# A nanobody against a DNA-binding response regulator

The surface this nanobody covered on its target, a DNA-binding response regulator, consisted of one face of a helix and the loops beside it, with acidic, basic and nonpolar side chains close together. Nothing was tested in an assay: the structures and every effect on binding were predicted by a model.

Target: MRTPASPTAGAPGTPQPPYRPLIVLIEDETDLAAMSRACLEHEGFRVVHAADGRGGLAEAGRGDADLVVLDLGLPDGNGLEVLRSLRRTSRIPVIIVTGRGEETDRVIGLELGADDYVVKPFFQRELASRIRAVLRRVQPAESVPVIRIGELSVDTGARQAHAGDVSLDLAPREYALLEFLASAPGRTFSPEQLLNQVWQAMPGWQDPSTVAEHVYRLRRKLSAHGVTTPRITTVRGYGYRLDG

Starting nanobody: EVQLVESGGGLVEAGGSLRLSCVASGLTPNIVIMAWFRQVPGQEREFVSHIYWREDLTYYADSVKGRFTISRDNAKNAMYLQMNELKPDDTAVYYCAAFVATPGGGGRPKLKKFWGQGTQVTVSS

Numbering runs sequentially along each chain and follows no antibody scheme. A script chose the edits, all of them in the nanobody, and each mutant was compared with the baseline, the best design up to that point.

## CDR3 and the other binding loops

The first mutant combined P109R and K113S in CDR3. Pro109 had rested on the target's Gly99 and Arg100, while Lys113 formed salt bridges with the target's Glu29 and Asp31. According to the model, the pair greatly weakened binding. No reliable pose emerged, so there were no new contacts to inspect. Removing a positive charge from an acidic patch could have hurt, as could placing an arginine near the target's Arg100.

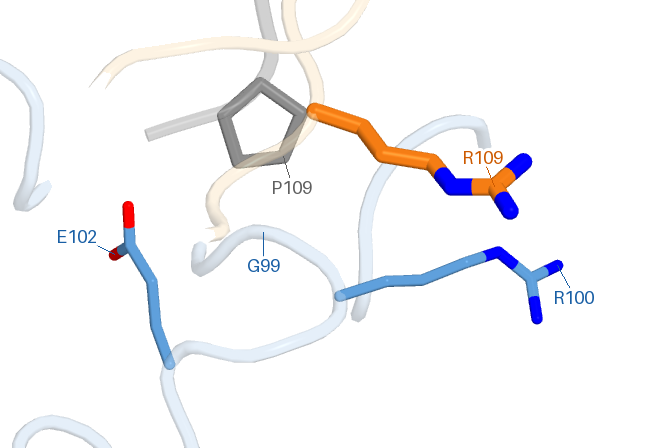
P109R, with the mutant laid onto the earlier pose, showing the old side chain in gray, the new one in orange and target residues Gly99, Arg100 and Glu102 in blue. Each close-up shows one of several predicted models, with close polar atoms joined by dashes; the text follows the consensus of the predictions, so the two can differ.

V32A shortened a CDR1 valine that had no consistent contact with the target. Carrying it, the nanobody was predicted to attach about as firmly as before. Ala32 lay against the target's Pro121, and the nanobody's Phe99 picked up the target's Leu32, but these contacts brought no clear gain and the edit was dropped.

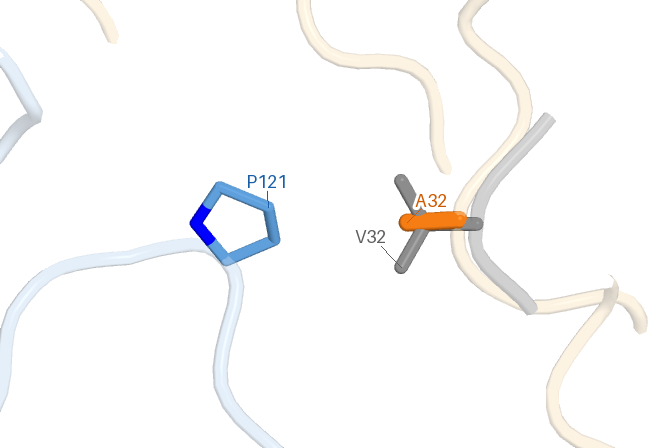
V32A beside the target's Pro121.

Next came Y59F with P109S. Tyr59, in CDR2, had leaned on Cys39 of the target helix, and Pro109 on the target's Gly99 and Arg100. Predicted affinity improved, and this mutant became the baseline.

Phe59 spread across the target's Ala38, Cys39 and His42. Ser109 hydrogen-bonded to the target's Glu102 and, through its own backbone, to both Glu102 and Lys120, while the nanobody's Phe99 again reached the target's Leu32. A ring without a hydroxyl may have sat better on the helix, and replacing proline freed a backbone NH for bonding. Either edit, or both, could have supplied the gain.

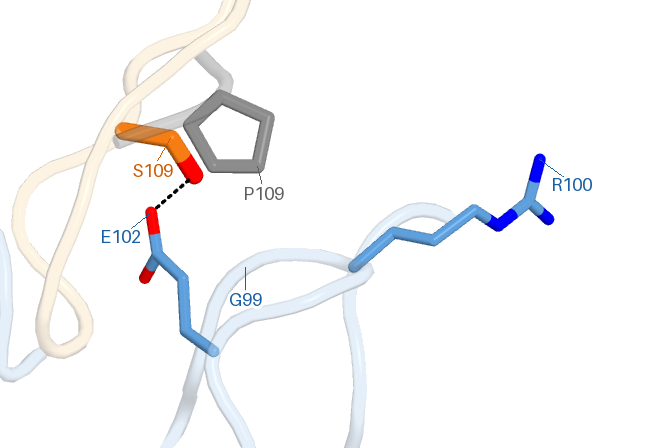
P109S with the target's Gly99, Arg100 and Glu102.

K113H replaced the lysine that lay against the target's Glu29 and Asp31 and paired with their charges. With this edit, the modelled complex formed far less readily, and Lys113 was kept. The model could not place the mutant with any confidence. Histidine is shorter than lysine and mostly uncharged at neutral pH, so it was probably a poor partner for these carboxylates.

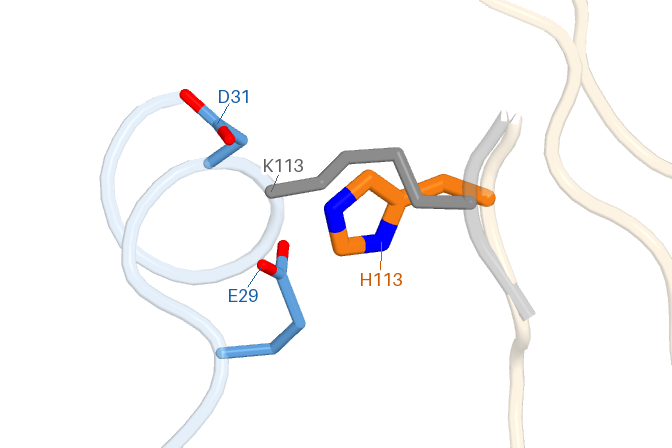
K113H, with the mutant laid onto the earlier pose, near the target's Glu29 and Asp31.

V32A then returned alongside A101L. In the current baseline Val32 touched the target's Pro121, whereas Ala101, in CDR3, made no lasting contact. Predicted binding rose, and both edits were carried forward. Ala32 stayed on Pro121, Leu101 reached the target's Arg100, and Ser109 settled against the target's Gly99. It was tempting to credit the leucine, since V32A had been neutral before, but that comparison had been made on a different background.

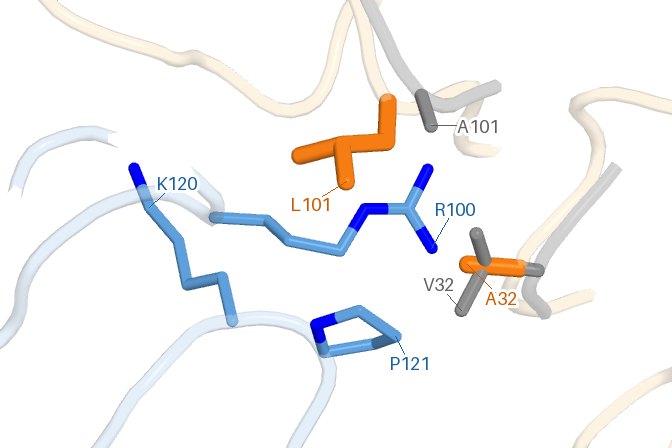
V32A and A101L with the target's Arg100, Lys120 and Pro121.

K110W exchanged another CDR3 lysine, this one salt-bridged to the target's Asp28, for a bulky aromatic residue. The model indicated weaker binding, so the lysine stayed.

Trp110 lay on the target's Gly99, Lys120 and Pro121, and the whole nanobody shifted. Its Tyr52 lost a hydrogen bond to the target's Phe122 backbone, Phe59 left the target's Ala38, and Leu57 moved from the target's Phe123 to Arg125. Gly107 of CDR3 gained a backbone bond to the target's Glu102. The new contacts apparently did not repay the lost charge pair and the disturbance to CDR2.

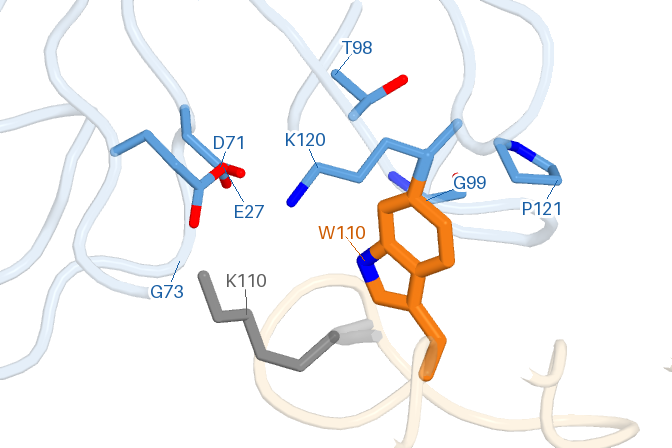
K110W among target residues including Glu27, Asp71, Gly99, Lys120 and Pro121.

## CDR2 beside the target's Phe123

L57V trimmed a CDR2 leucine that sat against the target's Phe123. The nanobody was expected to hold on more firmly with this edit, which joined the baseline. Val57 touched the same ring, so the contacts did not explain the gain. Perhaps the compact, beta-branched side chain suited the local backbone while still offering Phe123 a nonpolar surface.

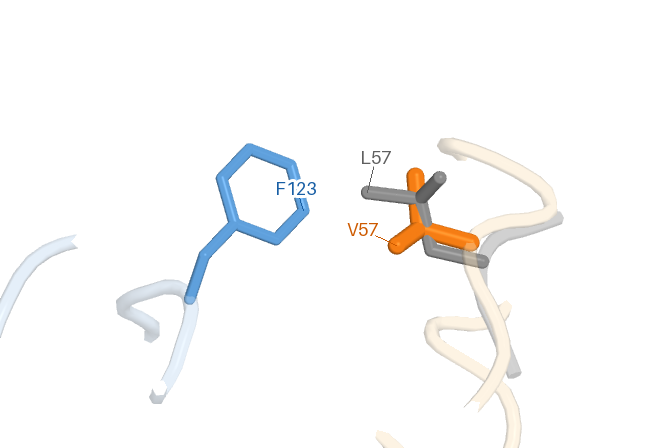
L57V against the target's Phe123.

The next mutant paired N30R with E55A. Asn30, in CDR1, had no regular partner on the target, and Glu55, in CDR2, lay against the target's Phe123. Computed affinity remained near that of the baseline, and neither edit was kept. Arg30 found no partner either. Ala55 retained Phe123 and added the target's Met202, while the nanobody's Tyr52 reached the target's Trp205. The glutamate's charge therefore seemed dispensable, at least in this pairing.

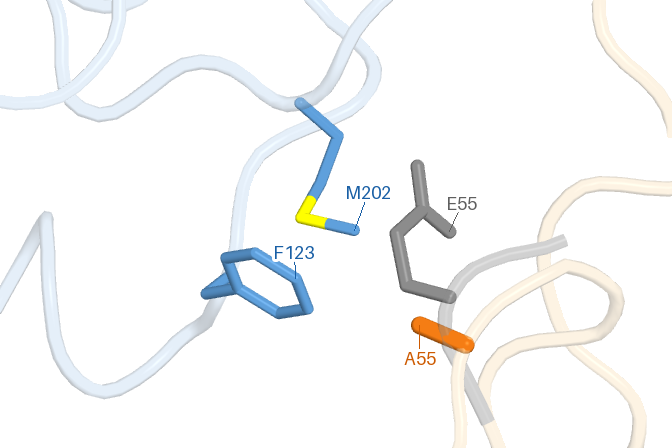
E55A with the target's Phe123 and Met202.

## CDR1 and the stem of CDR3

F99M altered the CDR3 phenylalanine that covered Asp31, Leu32 and Met35 on the target helix. In the model the complex formed much less readily, and the edit was discarded. Met99 kept hold of only the target's Met35. Although methionine is also hydrophobic, its narrow, flexible chain probably could not stand in for a flat ring spanning a turn of helix.

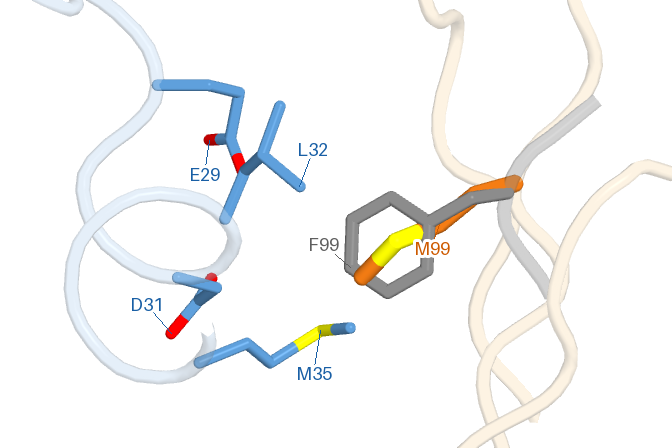
F99M with the target's Glu29, Asp31, Leu32 and Met35.

P29S in CDR1 and T102V in CDR3 changed nanobody residues that made no sustained contact with the target. Predicted binding stayed about level, and the baseline stood. The replacements also stayed clear of the target, which probably explained why they mattered so little.

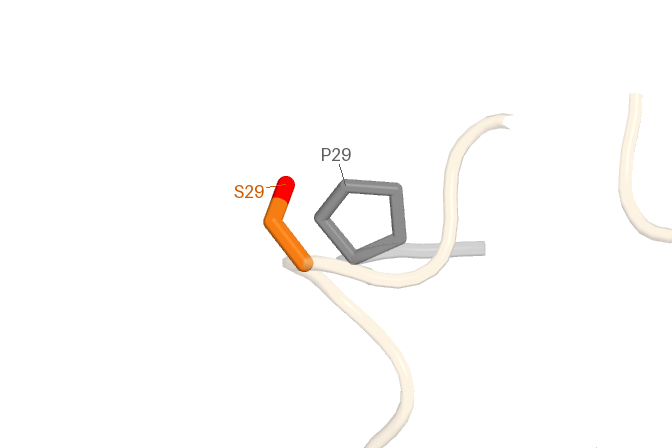
P29S, with no target residue close enough to be drawn.

I33V and L101I were both conservative edits. Ile33, in CDR1, had pressed on the target's Met35, while Leu101 by now only grazed the target's Arg100, Lys120 and Pro121. According to the model, the pair reduced binding, and it was not retained. Val33 still met Met35, and Ile101 rested on Pro121. Valine may have covered the methionine less fully, or isoleucine's branching may have strained CDR3; this mutant could not distinguish the two.

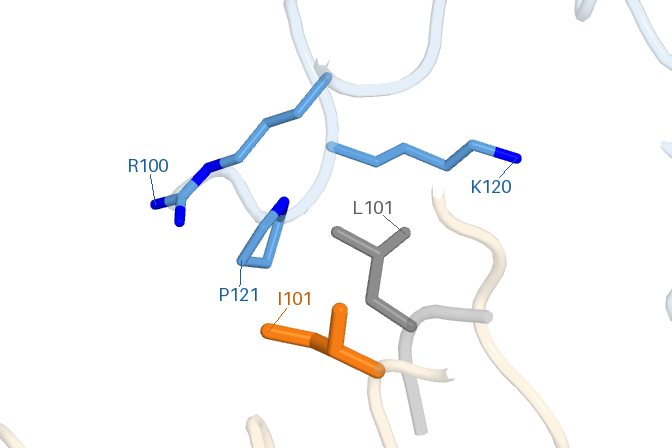
L101I near the target's Arg100, Lys120 and Pro121.

## Position 59 along the target helix

F59Y restored the original tyrosine, here together with K113S. Phe59 had covered the target's Ala38, Cys39 and His42, and Lys113 had paired with the target's Glu29 and Asp31. Carrying these edits, the nanobody was predicted to attach less firmly, so the baseline was unchanged.

Tyr59 kept Cys39 and His42 and hydrogen-bonded to the target's Glu43, but gave up Ala38. Ser113 hydrogen-bonded to Glu29, and the framework's Trp115 to Asp31. The nanobody could thus still dock without Lys113, although the neutral bonds seemed not to make up for the lost salt bridges and packing.

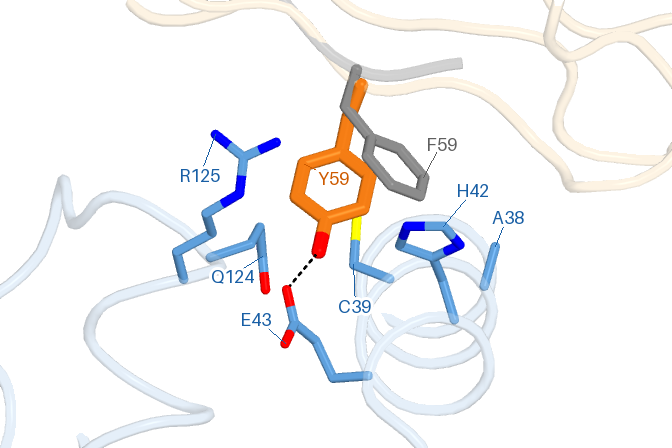
F59Y among target residues including Ala38, Cys39, His42 and Glu43.

F59Q, made alone, put a polar amide in place of the ring that lay over the target's Ala38, Cys39 and His42. Predicted affinity fell far below the baseline, and Phe59 was kept. Gln59 reached Cys39 and His42 but not Ala38. Farther away, the nanobody's Ala32 left the target's Pro121, and its Arg108 lost a backbone hydrogen bond to the target's Glu102. This suggested that the ring helped seat the whole nanobody.

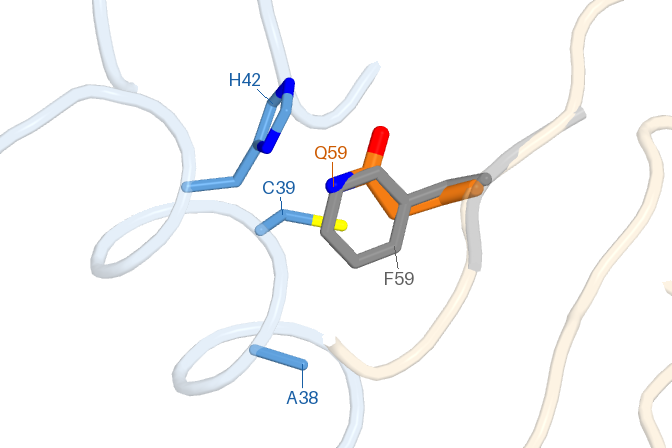
F59Q, with the earlier nanobody laid onto the new pose, beside the target's Ala38, Cys39 and His42.

F59G removed that ring altogether, and the accompanying K110I replaced a lysine that bonded to the target's Asp28 and the backbone of Gly73. The modelled complex formed less readily, and the pair was set aside.

Neither new residue kept a stable contact, and the pose moved. The framework's Lys65 came against the target's His42, but the nanobody's Phe99 lost the target's Met35, and Arg108 and Ser109 lost backbone bonds to the target's Glu102 and Lys120, respectively. Both edits plausibly removed anchors, though the contacts did not explain why the penalty was smaller than with F59Q.

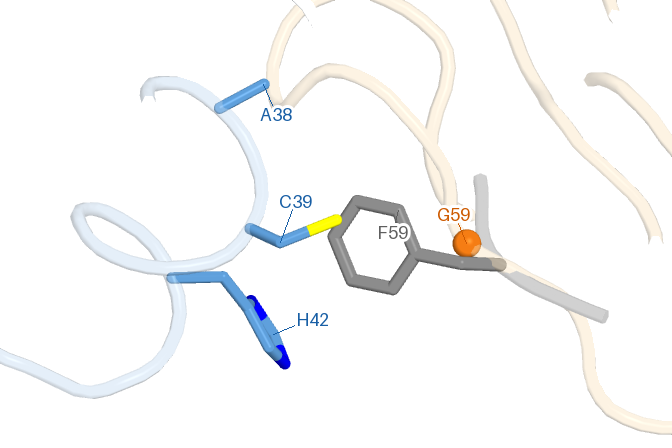
F59G beside the target's Ala38, Cys39 and His42.

V57S with F59Y made two CDR2 positions more polar. Val57 had rested on the target's Phe123, and Phe59 on the target's Ala38, Cys39 and His42. Predicted binding dropped sharply, and neither edit went forward.

Ser57 hydrogen-bonded to the target's Arg125, while Tyr59 retained only Cys39. The nanobody shifted, losing contacts from Ala32, Tyr52 and Arg108 to the target's Pro121, Phe122 and Glu102, respectively, and bringing its Asp62 near the like-charged Glu41 of the target. New packing of Arg54 on the target's Pro203 and Leu101 on Pro121 evidently did not compensate. The paired hydroxyls may have unsettled a stretch better suited to nonpolar contact.

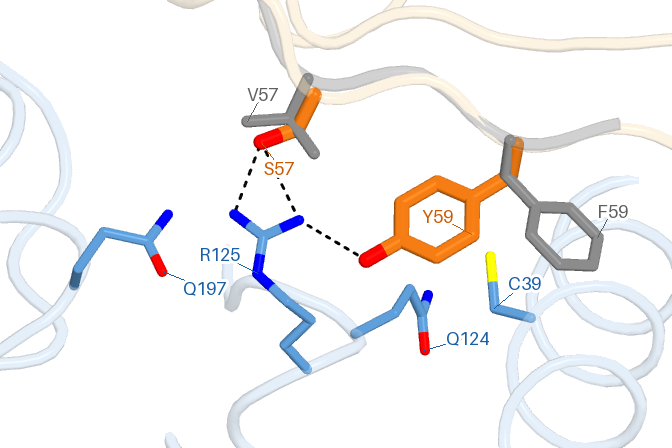
F59Y and V57S, with the earlier nanobody laid onto the new pose, near the target's Cys39, Gln124, Arg125 and Gln197.

## CDR3 near the target's Arg100

L101A reversed an earlier edit, removing a leucine that only brushed the target's Arg100, Lys120 and Pro121. The model left binding essentially unaffected, and the baseline kept Leu101. Ala101 made no persistent contact, and Ser109 lost its backbone bond to the target's Lys120 without evident cost. The leucine thus contributed little on this background, which cautioned against crediting it alone for the earlier gain.

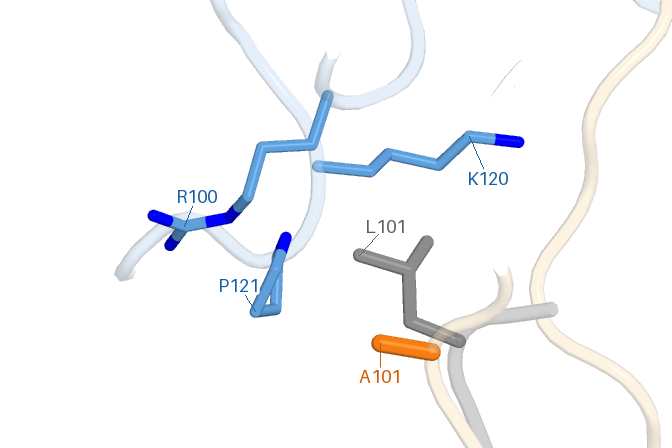
L101A near the target's Arg100, Lys120 and Pro121.

## The interface as a whole

The best design carried V32A, L57V, Y59F, A101L and P109S. It was predicted to bind far better than the starting nanobody, although the model was only moderately confident of its interface.

Final nanobody: EVQLVESGGGLVEAGGSLRLSCVASGLTPNIAIMAWFRQVPGQEREFVSHIYWREDVTFYADSVKGRFTISRDNAKNAMYLQMNELKPDDTAVYYCAAFVLTPGGGGRSKLKKFWGQGTQVTVSS

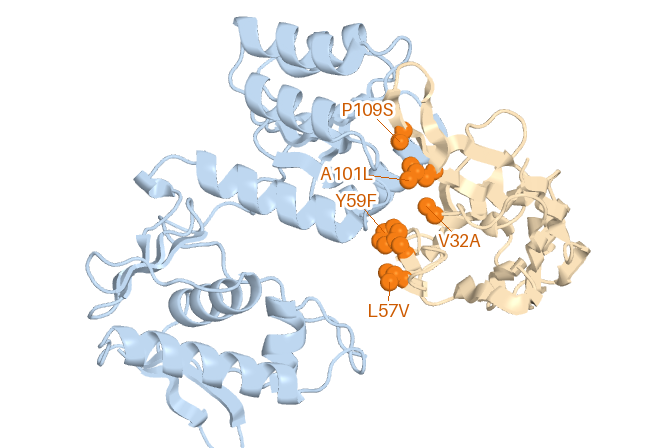
The final complex, with the target in pale blue, the nanobody in pale orange and the side chains that differ from the start as orange spheres.

Along the target helix, the predictions favored broad, nonpolar rings: the nanobody's Phe99 over Asp31, Leu32 and Met35, and its Phe59 over Ala38, Cys39 and His42. Methionine at 99 and glutamine at 59 were each very costly on their own. The nanobody's Ile33, Phe47 and His50 completed the cover of the target's Met35, though none was tested in isolation.

At the target's acidic residues, the predictions favored lysines, with Lys113 facing Glu29 and Asp31, and Lys110 facing Asp28. Every mutant lacking either fared worse. The framework's Arg45, never edited, also paired with Asp31.

Against the target's loops, they favored a compact hydrophobic residue at nanobody position 57, where valine outdid leucine on Phe123. Serine at 109, bonding through its backbone to Glu102 and Lys120, belonged to an improved pair, as did alanine at 32 beside Pro121. Nanobody positions 29, 30, 55 and 102 tolerated the edits tried, and 101 accepted alanine. What the predictions consistently disfavored was giving up the lysines' salt bridges or the rings' cover of the helix, even when new contacts appeared in exchange.